Side-chain changes in a minibinder against a Spirochaetota flavodoxin-like protein

The starting design was a helical minibinder of 68 residues, and it could not be placed with confidence anywhere on its target, a flavodoxin-like domain-containing protein from Spirochaetota. All structures and binding effects described here were predicted by computation, and none was measured in an experiment.

Target sequence: MKVCVLYAPATKENGKIKEIANSLSEGIASQGHQVDVFDMSLENGKIVSYYDYLVVGTETNTFFGGKIPPVVASFLKSAGSISGKRCLAFVTKGGVRSMKTLQALMKTMESEGMYLKKSELITKSDYAKAVGKHLKVSI

Starting binder sequence: NEFKEELEKVPFTSSQANYLRHLALELYKLNPKKAKELLEELKKVVKSGDKKKMKKFEKKLEKEIEKQ

This is the structural model for those sequences.
């Protein structure tokens, strides 16, 4: 299967979410899938409709839970045909504020017609790798 | 973990249902006994697909977490 992992940092400090996204990708790839990883904030007009499964992730803002970077919506609106696409949503950090951020992310993905299969709060790279290793992409 | 295993039996395929799943897991970390007491109600509410019932249960779980 072909999988795309898309992430959007909440601030210019993007090292942790990039590390988590890469670890998640390594876990998915360990199942034998082809996995590409992109920072949505660095892409312009990228089409992802040909992937079989999409992973979309972001970070919780330190002051305002329940908000996500605007680039997530703009990226997904221009990403090609993604309605009905199976997906995983994730947010880095735990707690109620991050759960609100995850809810906002999932609502954005649903507004594009994506088929939400799983969601995760991921604070550590080893957990990210485990999530990727057990992700059911084919169903 | 029996609690996590029981949650895996529930189809959390919407943003609202997934939010409930995460609230339940957070409550389990803080007060496992209370989370287990609410598990069957959670399953019924999610399976019902009733957005109003799910919203009410969200608030119930949020309040329980705040008590901890």
């Amino acid at each position: 299967m072909k999988v795309c992992v898309l992430y959007a940092p909440a601030t210019k400090e993007n090292g942790k979410i990039k590390e988590i996204a890469n670890s998640l990708s390594e876990g998915i790839a360990s199942q034998g899938h082809q996995v590409d990883v992109f920072d949505m904030s660095l892409e312009n007009g990228k089409i992802v409709s040909y992937y079989d499964y999409l992973v979309v992730g972001t970070e919780t803002n330190t002051f305002f839970g329940g908000k996500i970077p605007p680039v997530v919506a703009s990226f997904l609106k221009s990403a090609g045909s993604i309605s009905g696409k199976r997906c995983l949503a994730f947010v880095t950090k735990g707690g109620v504020r991050s759960m609100k951020t995850l809810q906002a992310l999932m609502k954005t993905m649903e507004s594009e017609g994506m088929y939400l299969k799983k969601s995760e709060l991921i604070t550590k790279s080893d957990y990210a790798k485990a999530v990727g290793k057990h992700l059911k992409v084919s169903i | 973990n029996e609690f996590k295993e029981e949650l895996e039996k529930v189809p959390f395929t919407s943003s609202q249902a997934n939010y409930l799943r995460h609230l339940a897991l957070e409550l389990y970390k803080l007060n496992p006994k209370k989370a287990k007491e609410l598990l069957e109600e959670l399953k019924k509410v999610v399976k019902s697909g009733d957005k109003k019932k799910m919203k009410k249960f969200e608030k119930k779980l949020e309040k329980e977490i705040e008590k901890q």

Each round made one or two changes to the parent sequence, meaning the best binder up to that point, and was compared with it. Changes always refer to binder residues.

1. T13N/E37A ranked about level with the starting design. These changes put an amide in the loop before helix 2 and removed a negative charge from helix 3. The binder had no reliable placement before or after, so there were no contacts to interpret, and the starting design remained the parent sequence.

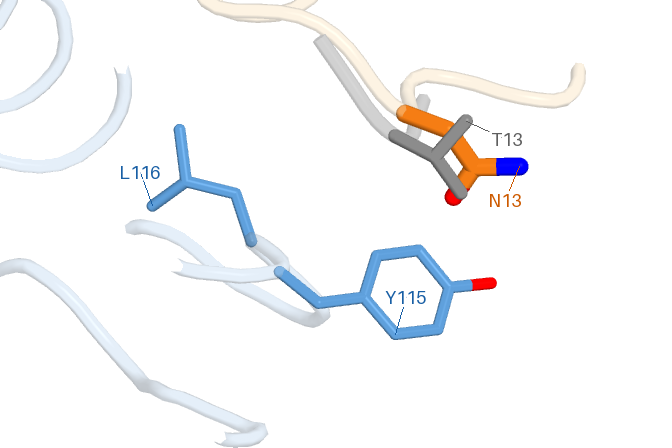
T13N is shown with target Y115 and L116, with the old side chain in gray, the new one in orange and target residues in blue. Only one of the repeated predictions is pictured each time, with dashes for its possible hydrogen bonds; a bond that most other predictions lack is treated as absent in the text.

2. E62S left the ranking essentially unchanged. A long acidic side chain on helix 4 became a short, neutral one, but where the binder sat was still uncertain. The change was dropped. Without a defined interface, a tie like this said little about what the position could contribute.

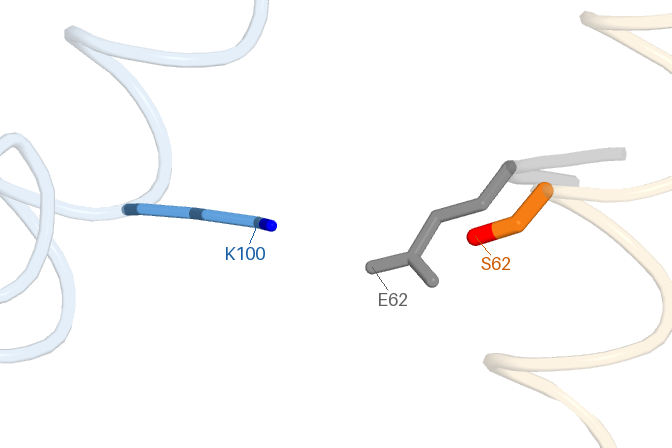
E62S is shown with target K100.

3. N18H ranked far higher and became the parent sequence. The binder now had a defined position, with helix 2 lying against a target helix and the neighboring strand. H18 rested against target M106, L116, K118 and S119, and made hydrogen bonds to target S119 and the backbone of L116. Asparagine and histidine can both donate and accept hydrogen bonds, but histidine reaches farther and carries its polar atoms in a flat ring. That probably let it cover nonpolar surface while also satisfying polar groups along the target strand.

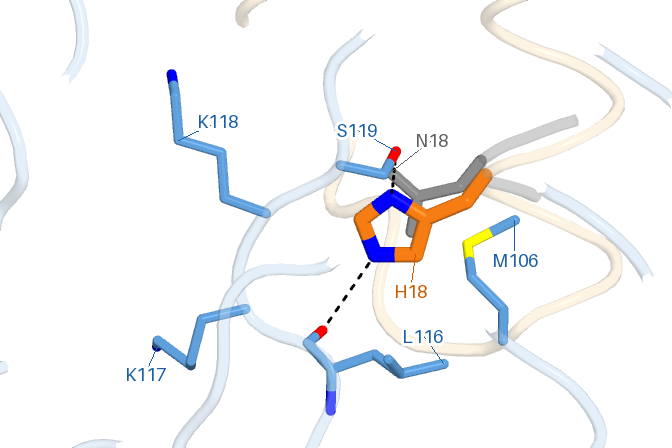
N18H is shown with target M106, L116, K117, K118 and S119.

4. E26Y was predicted to stabilize the complex, and it was carried forward along with H18. Farther along helix 2, the glutamate had touched only target M99. Tyrosine kept that contact and extended it to target G95 and V96, where a loop led into the helix. This patch offered no charged partner for a carboxylate, so a broad aromatic ring was plausibly a better cover for it.

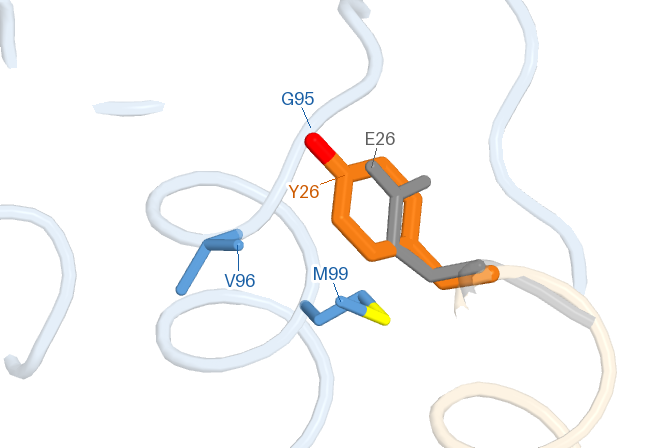
E26Y is shown with target G95, V96 and M99.

5. L23F/E62Q ranked far below the parent sequence and was discarded. On helix 2, phenylalanine still met target M99, as leucine had. On helix 4, glutamine gave up the salt bridge between E62 and target K100 and found no lasting contact in its place. Binder Y26 also lost touch with target G95. Either the missing charge pair or crowding by the larger ring could have been responsible, and this round did not separate them.

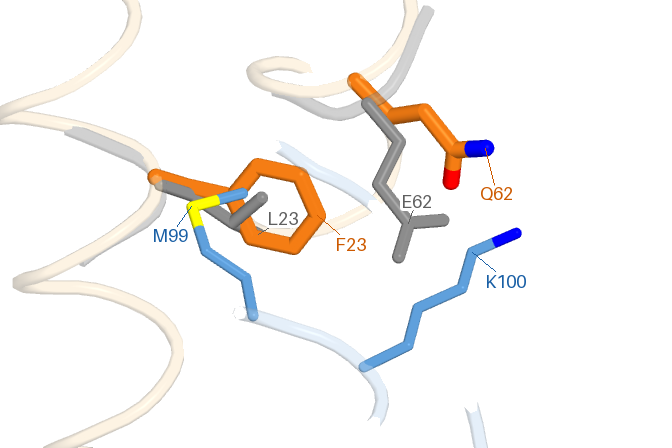
L23F and E62Q are shown with target M99 and K100.

6. R21K/E62Y was predicted to destabilize the complex, so the parent sequence stayed. Position 21 on helix 2 only grazed target S119, whether it was arginine or lysine. Y62 replaced the salt bridge to target K100 with a hydrogen bond, while a new salt bridge appeared between binder E8 and target K118. A neutral hydroxyl may have been a poorer partner for K100 than a carboxylate, although a cost from R21K could not be excluded.

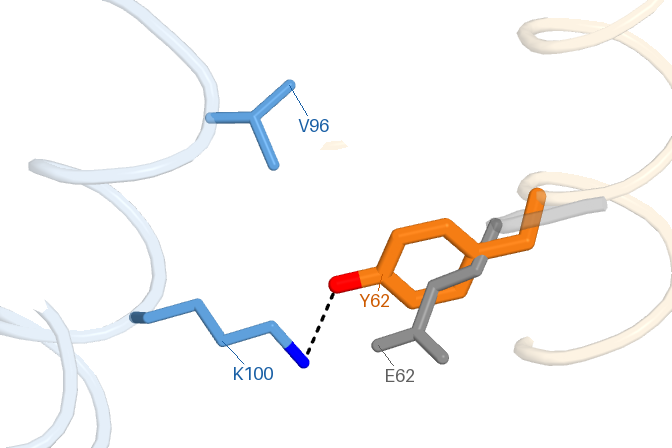
E62Y is shown with target V96 and K100.

7. With H18E, the design ranked lower and was set aside. Glutamate still touched target M106 and hydrogen bonded to S119, but it lost the packing against target L116, K118 and S119 and the bond to the L116 backbone. Binder S15 also stopped packing against target K107, as did binder H22 against target S119. A carboxylate has no ring face and cannot donate a hydrogen bond to a backbone carbonyl, which may explain the looser seating of this stretch of helix 2.

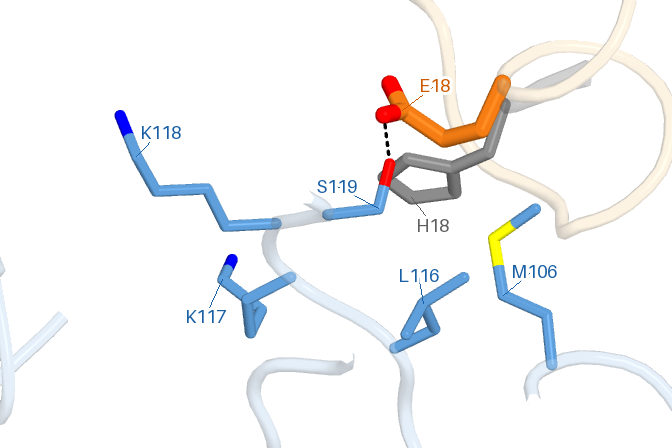
H18E is shown with target M106, L116, K117, K118 and S119.

8. L23R was predicted to destabilize the complex severely and was not kept. Leucine had lain against target M99, whereas arginine made no persistent contact with the target. The effects spread along helix 2: S15 lost its packing with target K107, H22 with target E120, and Y26 with target G95. Binder R21 also ended up near the like charge of target K118. Replacing a compact hydrophobic residue with a long charged one appeared to disturb how the whole helix sat.

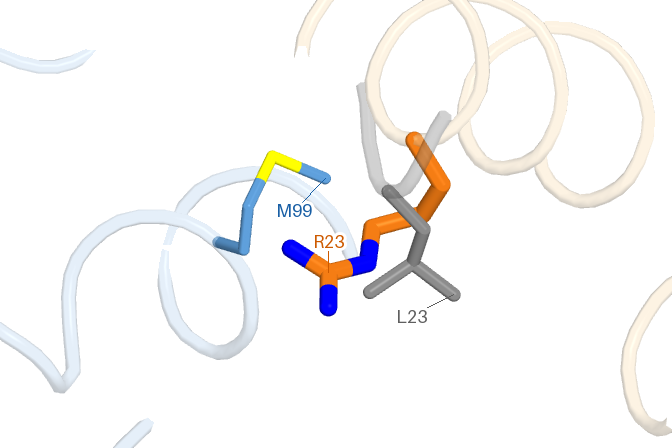
L23R is shown with target M99.

9. Y26S ranked much lower, and the tyrosine was retained. Serine reached target M99 but left target G95 and V96 uncovered, much as the original glutamate had. Since serine is uncharged, this suggested that the earlier gain from tyrosine involved more than removing an acid. The surface covered by the ring seemed to matter in its own right.

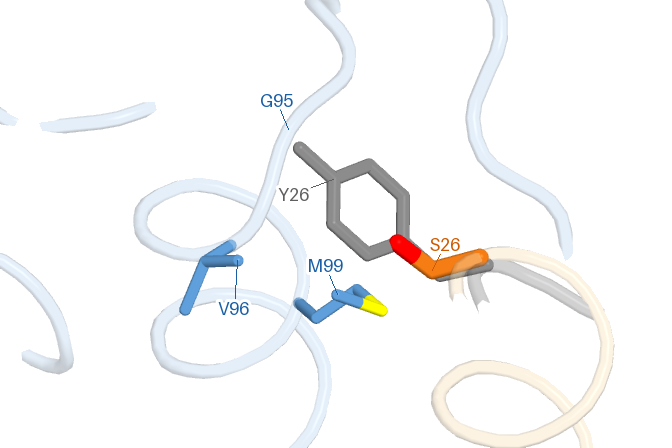
Y26S is shown with target G95, V96 and M99.

10. S15E/H18Y came out roughly even with the parent sequence and was not adopted. Near the start of helix 2, S15 had touched target M106 and K107 and hydrogen bonded to target E110 through its backbone and side chain. E15 kept the packing and the backbone bond and added packing and a hydrogen bond with target Q103, but its side chain now put a negative charge beside E110. Y18 covered the same target residues as histidine, bonding to the backbone of target K117 in place of L116 and S119. Another polar ring may therefore have been tolerated at 18, though gains and losses between the two changes could also have cancelled.

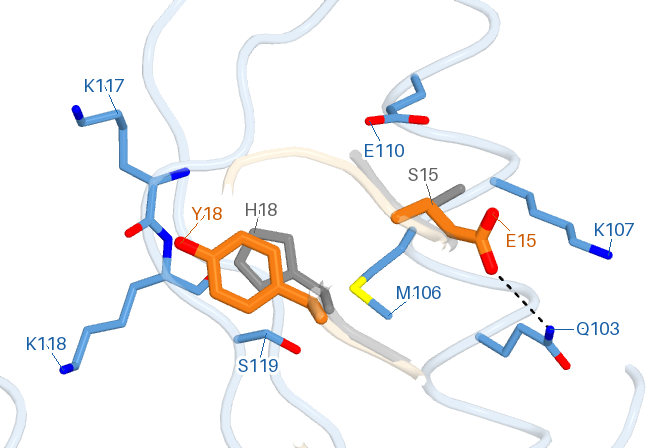
S15E and H18Y are shown with target Q103, M106, K107, E110, K117, K118 and S119.

11. S15H/F57L ranked higher, and both changes joined H18 and Y26 in the parent sequence. H15 preserved the serine's contacts with target M106 and K107 and its hydrogen bonds to target E110, and it also packed against E110. Position 57 on helix 4 had no sustained contact with the target as either phenylalanine or leucine. The added packing made H15 the more visible explanation, but L57 could have helped within the binder's own fold, and neither change was tried alone.

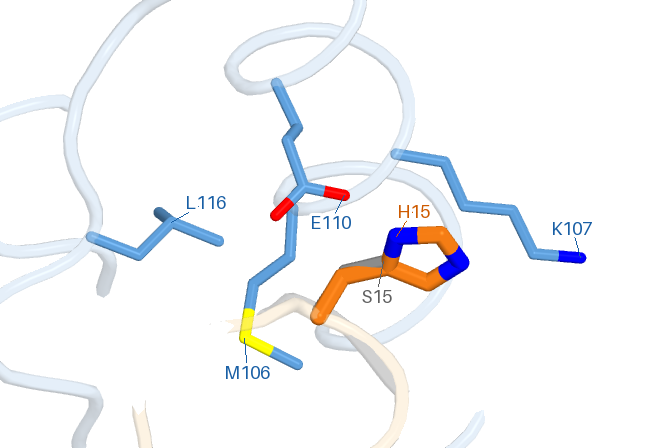
S15H is shown with target M106, K107, E110 and L116.

12. H18Q was predicted to destabilize the complex, so histidine stayed. Glutamine was a close mimic, touching target M106, L116, K118 and S119 and keeping the hydrogen bond to S119. What it lacked was the bond to the backbone of target L116. New hydrogen bonds from binder Y19 to target K100 and from binder R21 to the target S119 backbone did not make up the difference. This pointed to the backbone bond at 18, the rigidity of a ring, or both as worth preserving.

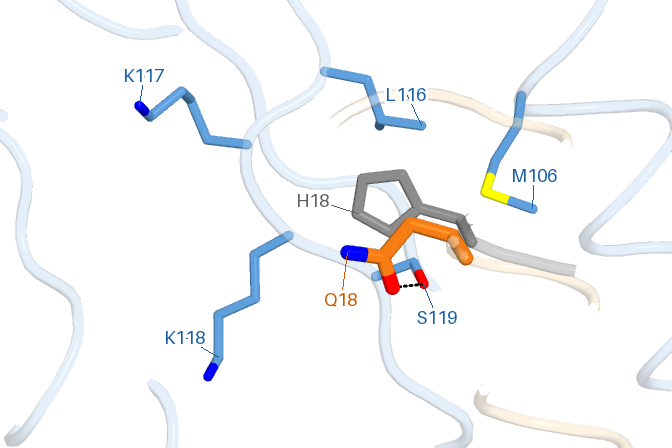
H18Q is shown with target M106, L116, K117, K118 and S119.

13. Y19H ranked below the parent sequence and was dropped. From helix 2, tyrosine had lain across target M99, K100 and Q103, and the smaller histidine kept M99 and Q103 but missed K100. The salt bridge from binder E62 to K100 disappeared too, as did the packing of binder H22 against target S119. One reading was that the tyrosine ring supported the flexible lysine side chain and held it where E62 could pair with it.

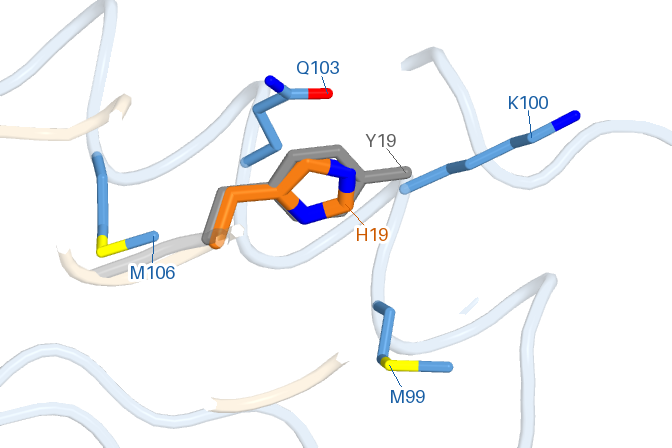
Y19H is shown with target M99, K100, Q103 and M106.

14. For R21T/E62F, the prediction was a large destabilization, and neither change was kept. Threonine lost the glancing contact that R21 had made with target S119. Phenylalanine settled against target V96 and K100 but could not form the salt bridge. Extra nonpolar contact thus came with no net benefit. The lost charge pair was a likely contributor, though threonine, which is branched at its beta carbon and less suited to helices, may also have weakened helix 2.

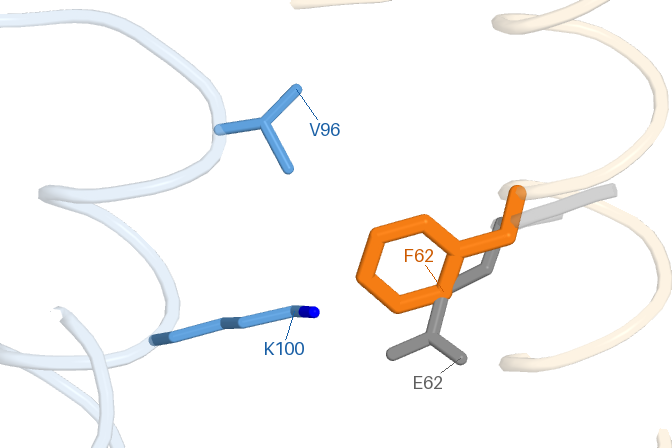
E62F is shown with target V96 and K100.

15. H15R/H22S ranked far lower and was rejected, with the binder no longer taking up any dependable position on the target. In the parent sequence, H15 had packed and hydrogen bonded at target E110. H22, in the middle of helix 2, had touched target M99, L102, S119 and E120 while bonding to the backbone and side chain of S119. Serine was probably too short to span the target helix and strand in that way, and arginine at 15 might have been repelled by target K107. With no trustworthy structure, the loss could not be assigned to either change.

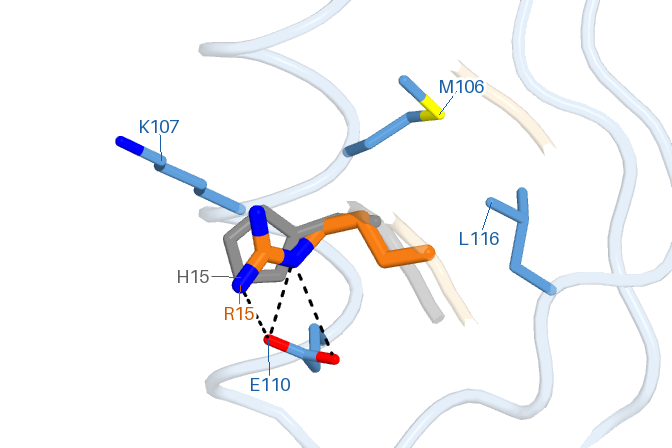
H15R is shown with target M106, K107, E110 and L116.

16. Y26S, now made in the parent sequence carrying H15 and L57, again ranked much lower and was discarded. As in round 9, serine kept target M99 and gave up G95 and V96. A hydrogen bond gained between binder Y19 and target K100 did not rescue it. Seeing the same result in two backgrounds strengthened the case for a large side chain over this patch.

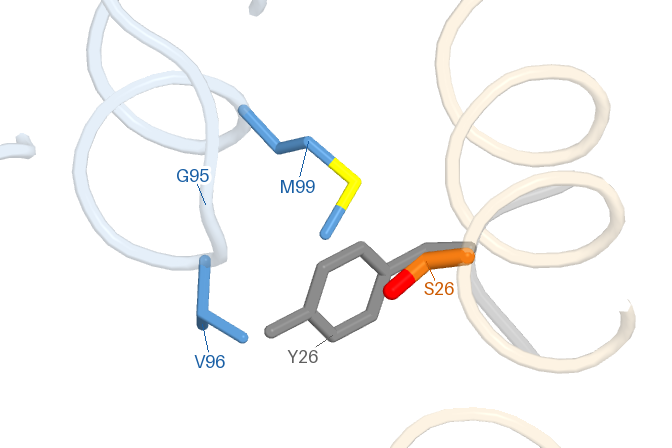
Y26S is shown with target G95, V96 and M99.

17. E62Q/I65L was predicted to destabilize the complex, leaving the parent sequence as it was. Both changes lay on helix 4. Glutamine merely brushed target K100 where glutamate had formed a salt bridge, and leucine lost the marginal contact between I65 and target V96. Because glutamine is nearly the same size as glutamate, the missing charge was the simplest explanation, although I65L may have shared in the cost.

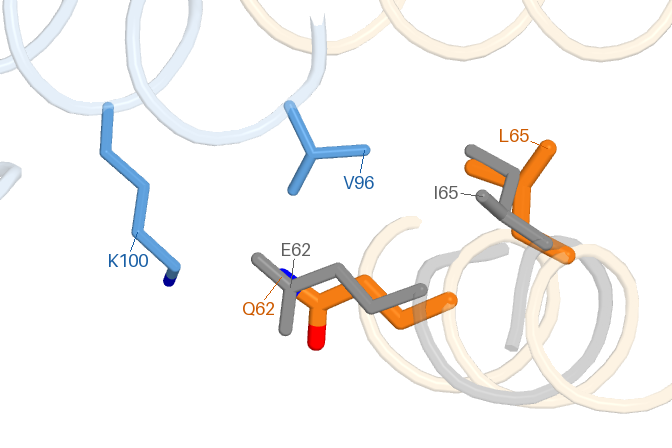
E62Q and I65L are shown with target V96 and K100.

18. H18I fell far lower in the ranking and was not carried forward. Isoleucine retained contact with the hydrophobic target residues M106 and L116, but lost K118 and S119 and made no hydrogen bonds to the target. Glutamate and glutamine, which had both kept a bond to target S119, had suffered smaller setbacks. The comparison suggested that this site needed polar recognition of the strand as well as nonpolar packing.

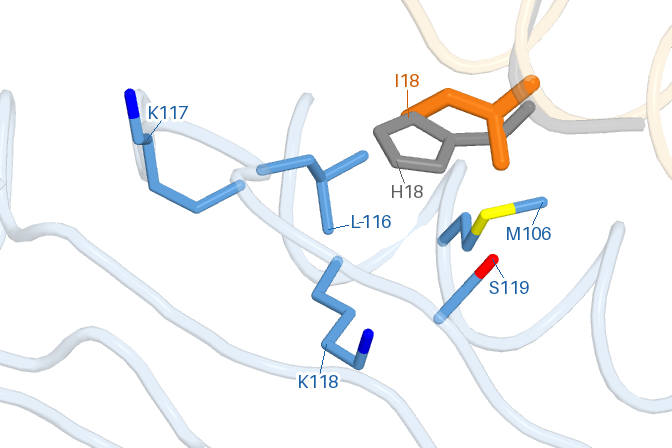
H18I is shown with target M106, L116, K117, K118 and S119.

19. T13S made no appreciable difference to the ranking, and threonine stayed. In the loop before helix 2, T13 had leaned on target Y115, while serine made only faint contacts with target E110, Y115 and L116. Losing a methyl group at this edge of the interface apparently cost little.

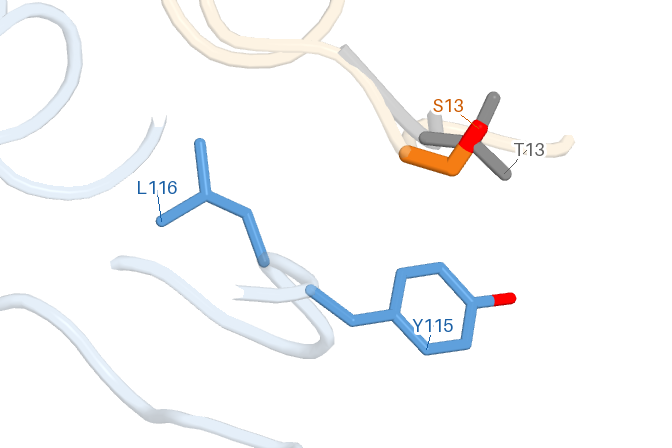
T13S is shown with target Y115 and L116.

The best design overall came from round 11 and carried S15H/N18H/E26Y/F57L. It ranked far higher than the starting design, and its interface was predicted with confidence.

Final binder sequence: NEFKEELEKVPFTSHQAHYLRHLALYLYKLNPKKAKELLEELKKVVKSGDKKKMKKLEKKLEKEIEKQ

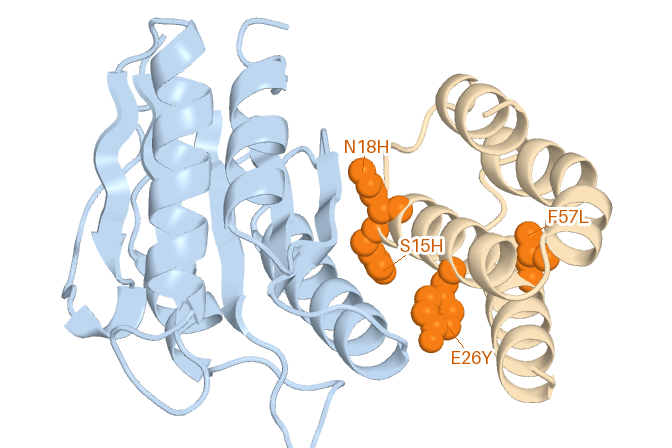
The whole final complex is shown with the target in pale blue, the binder in pale orange and the side chains from S15H/N18H/E26Y/F57L as orange spheres.

For this target, the predictions favored a binder helix presenting a row of ring side chains to the target helix from V96 to E110 and the strand from K118 to L121. The clearest preference was for histidine at binder position 18, where it combined packing on target M106 with hydrogen bonds to target S119 and the L116 backbone. Glutamate, glutamine and especially isoleucine ranked lower there, while tyrosine held level in a paired change. Binder H22 met the same strand and H15 engaged target E110, so polar rings appeared to suit those positions too, though the evidence came only from paired changes.

Around target G95 to K100, the predictions favored nonpolar coverage, with a large aromatic at binder position 26, leucine at 23 and tyrosine at 19. Helix 4 added polar support through the salt bridge from E62 to target K100 and a hydrogen bond from E58, which was never varied, to target Q103. Once the binder had a defined position, every design that replaced E62 ranked lower, although each also carried a second change. The changes to avoid, on these predictions, were shrinking the side chain at 19 or 26, putting arginine at 23, making 18 purely hydrophobic and, probably, removing the negative charge opposite target K100.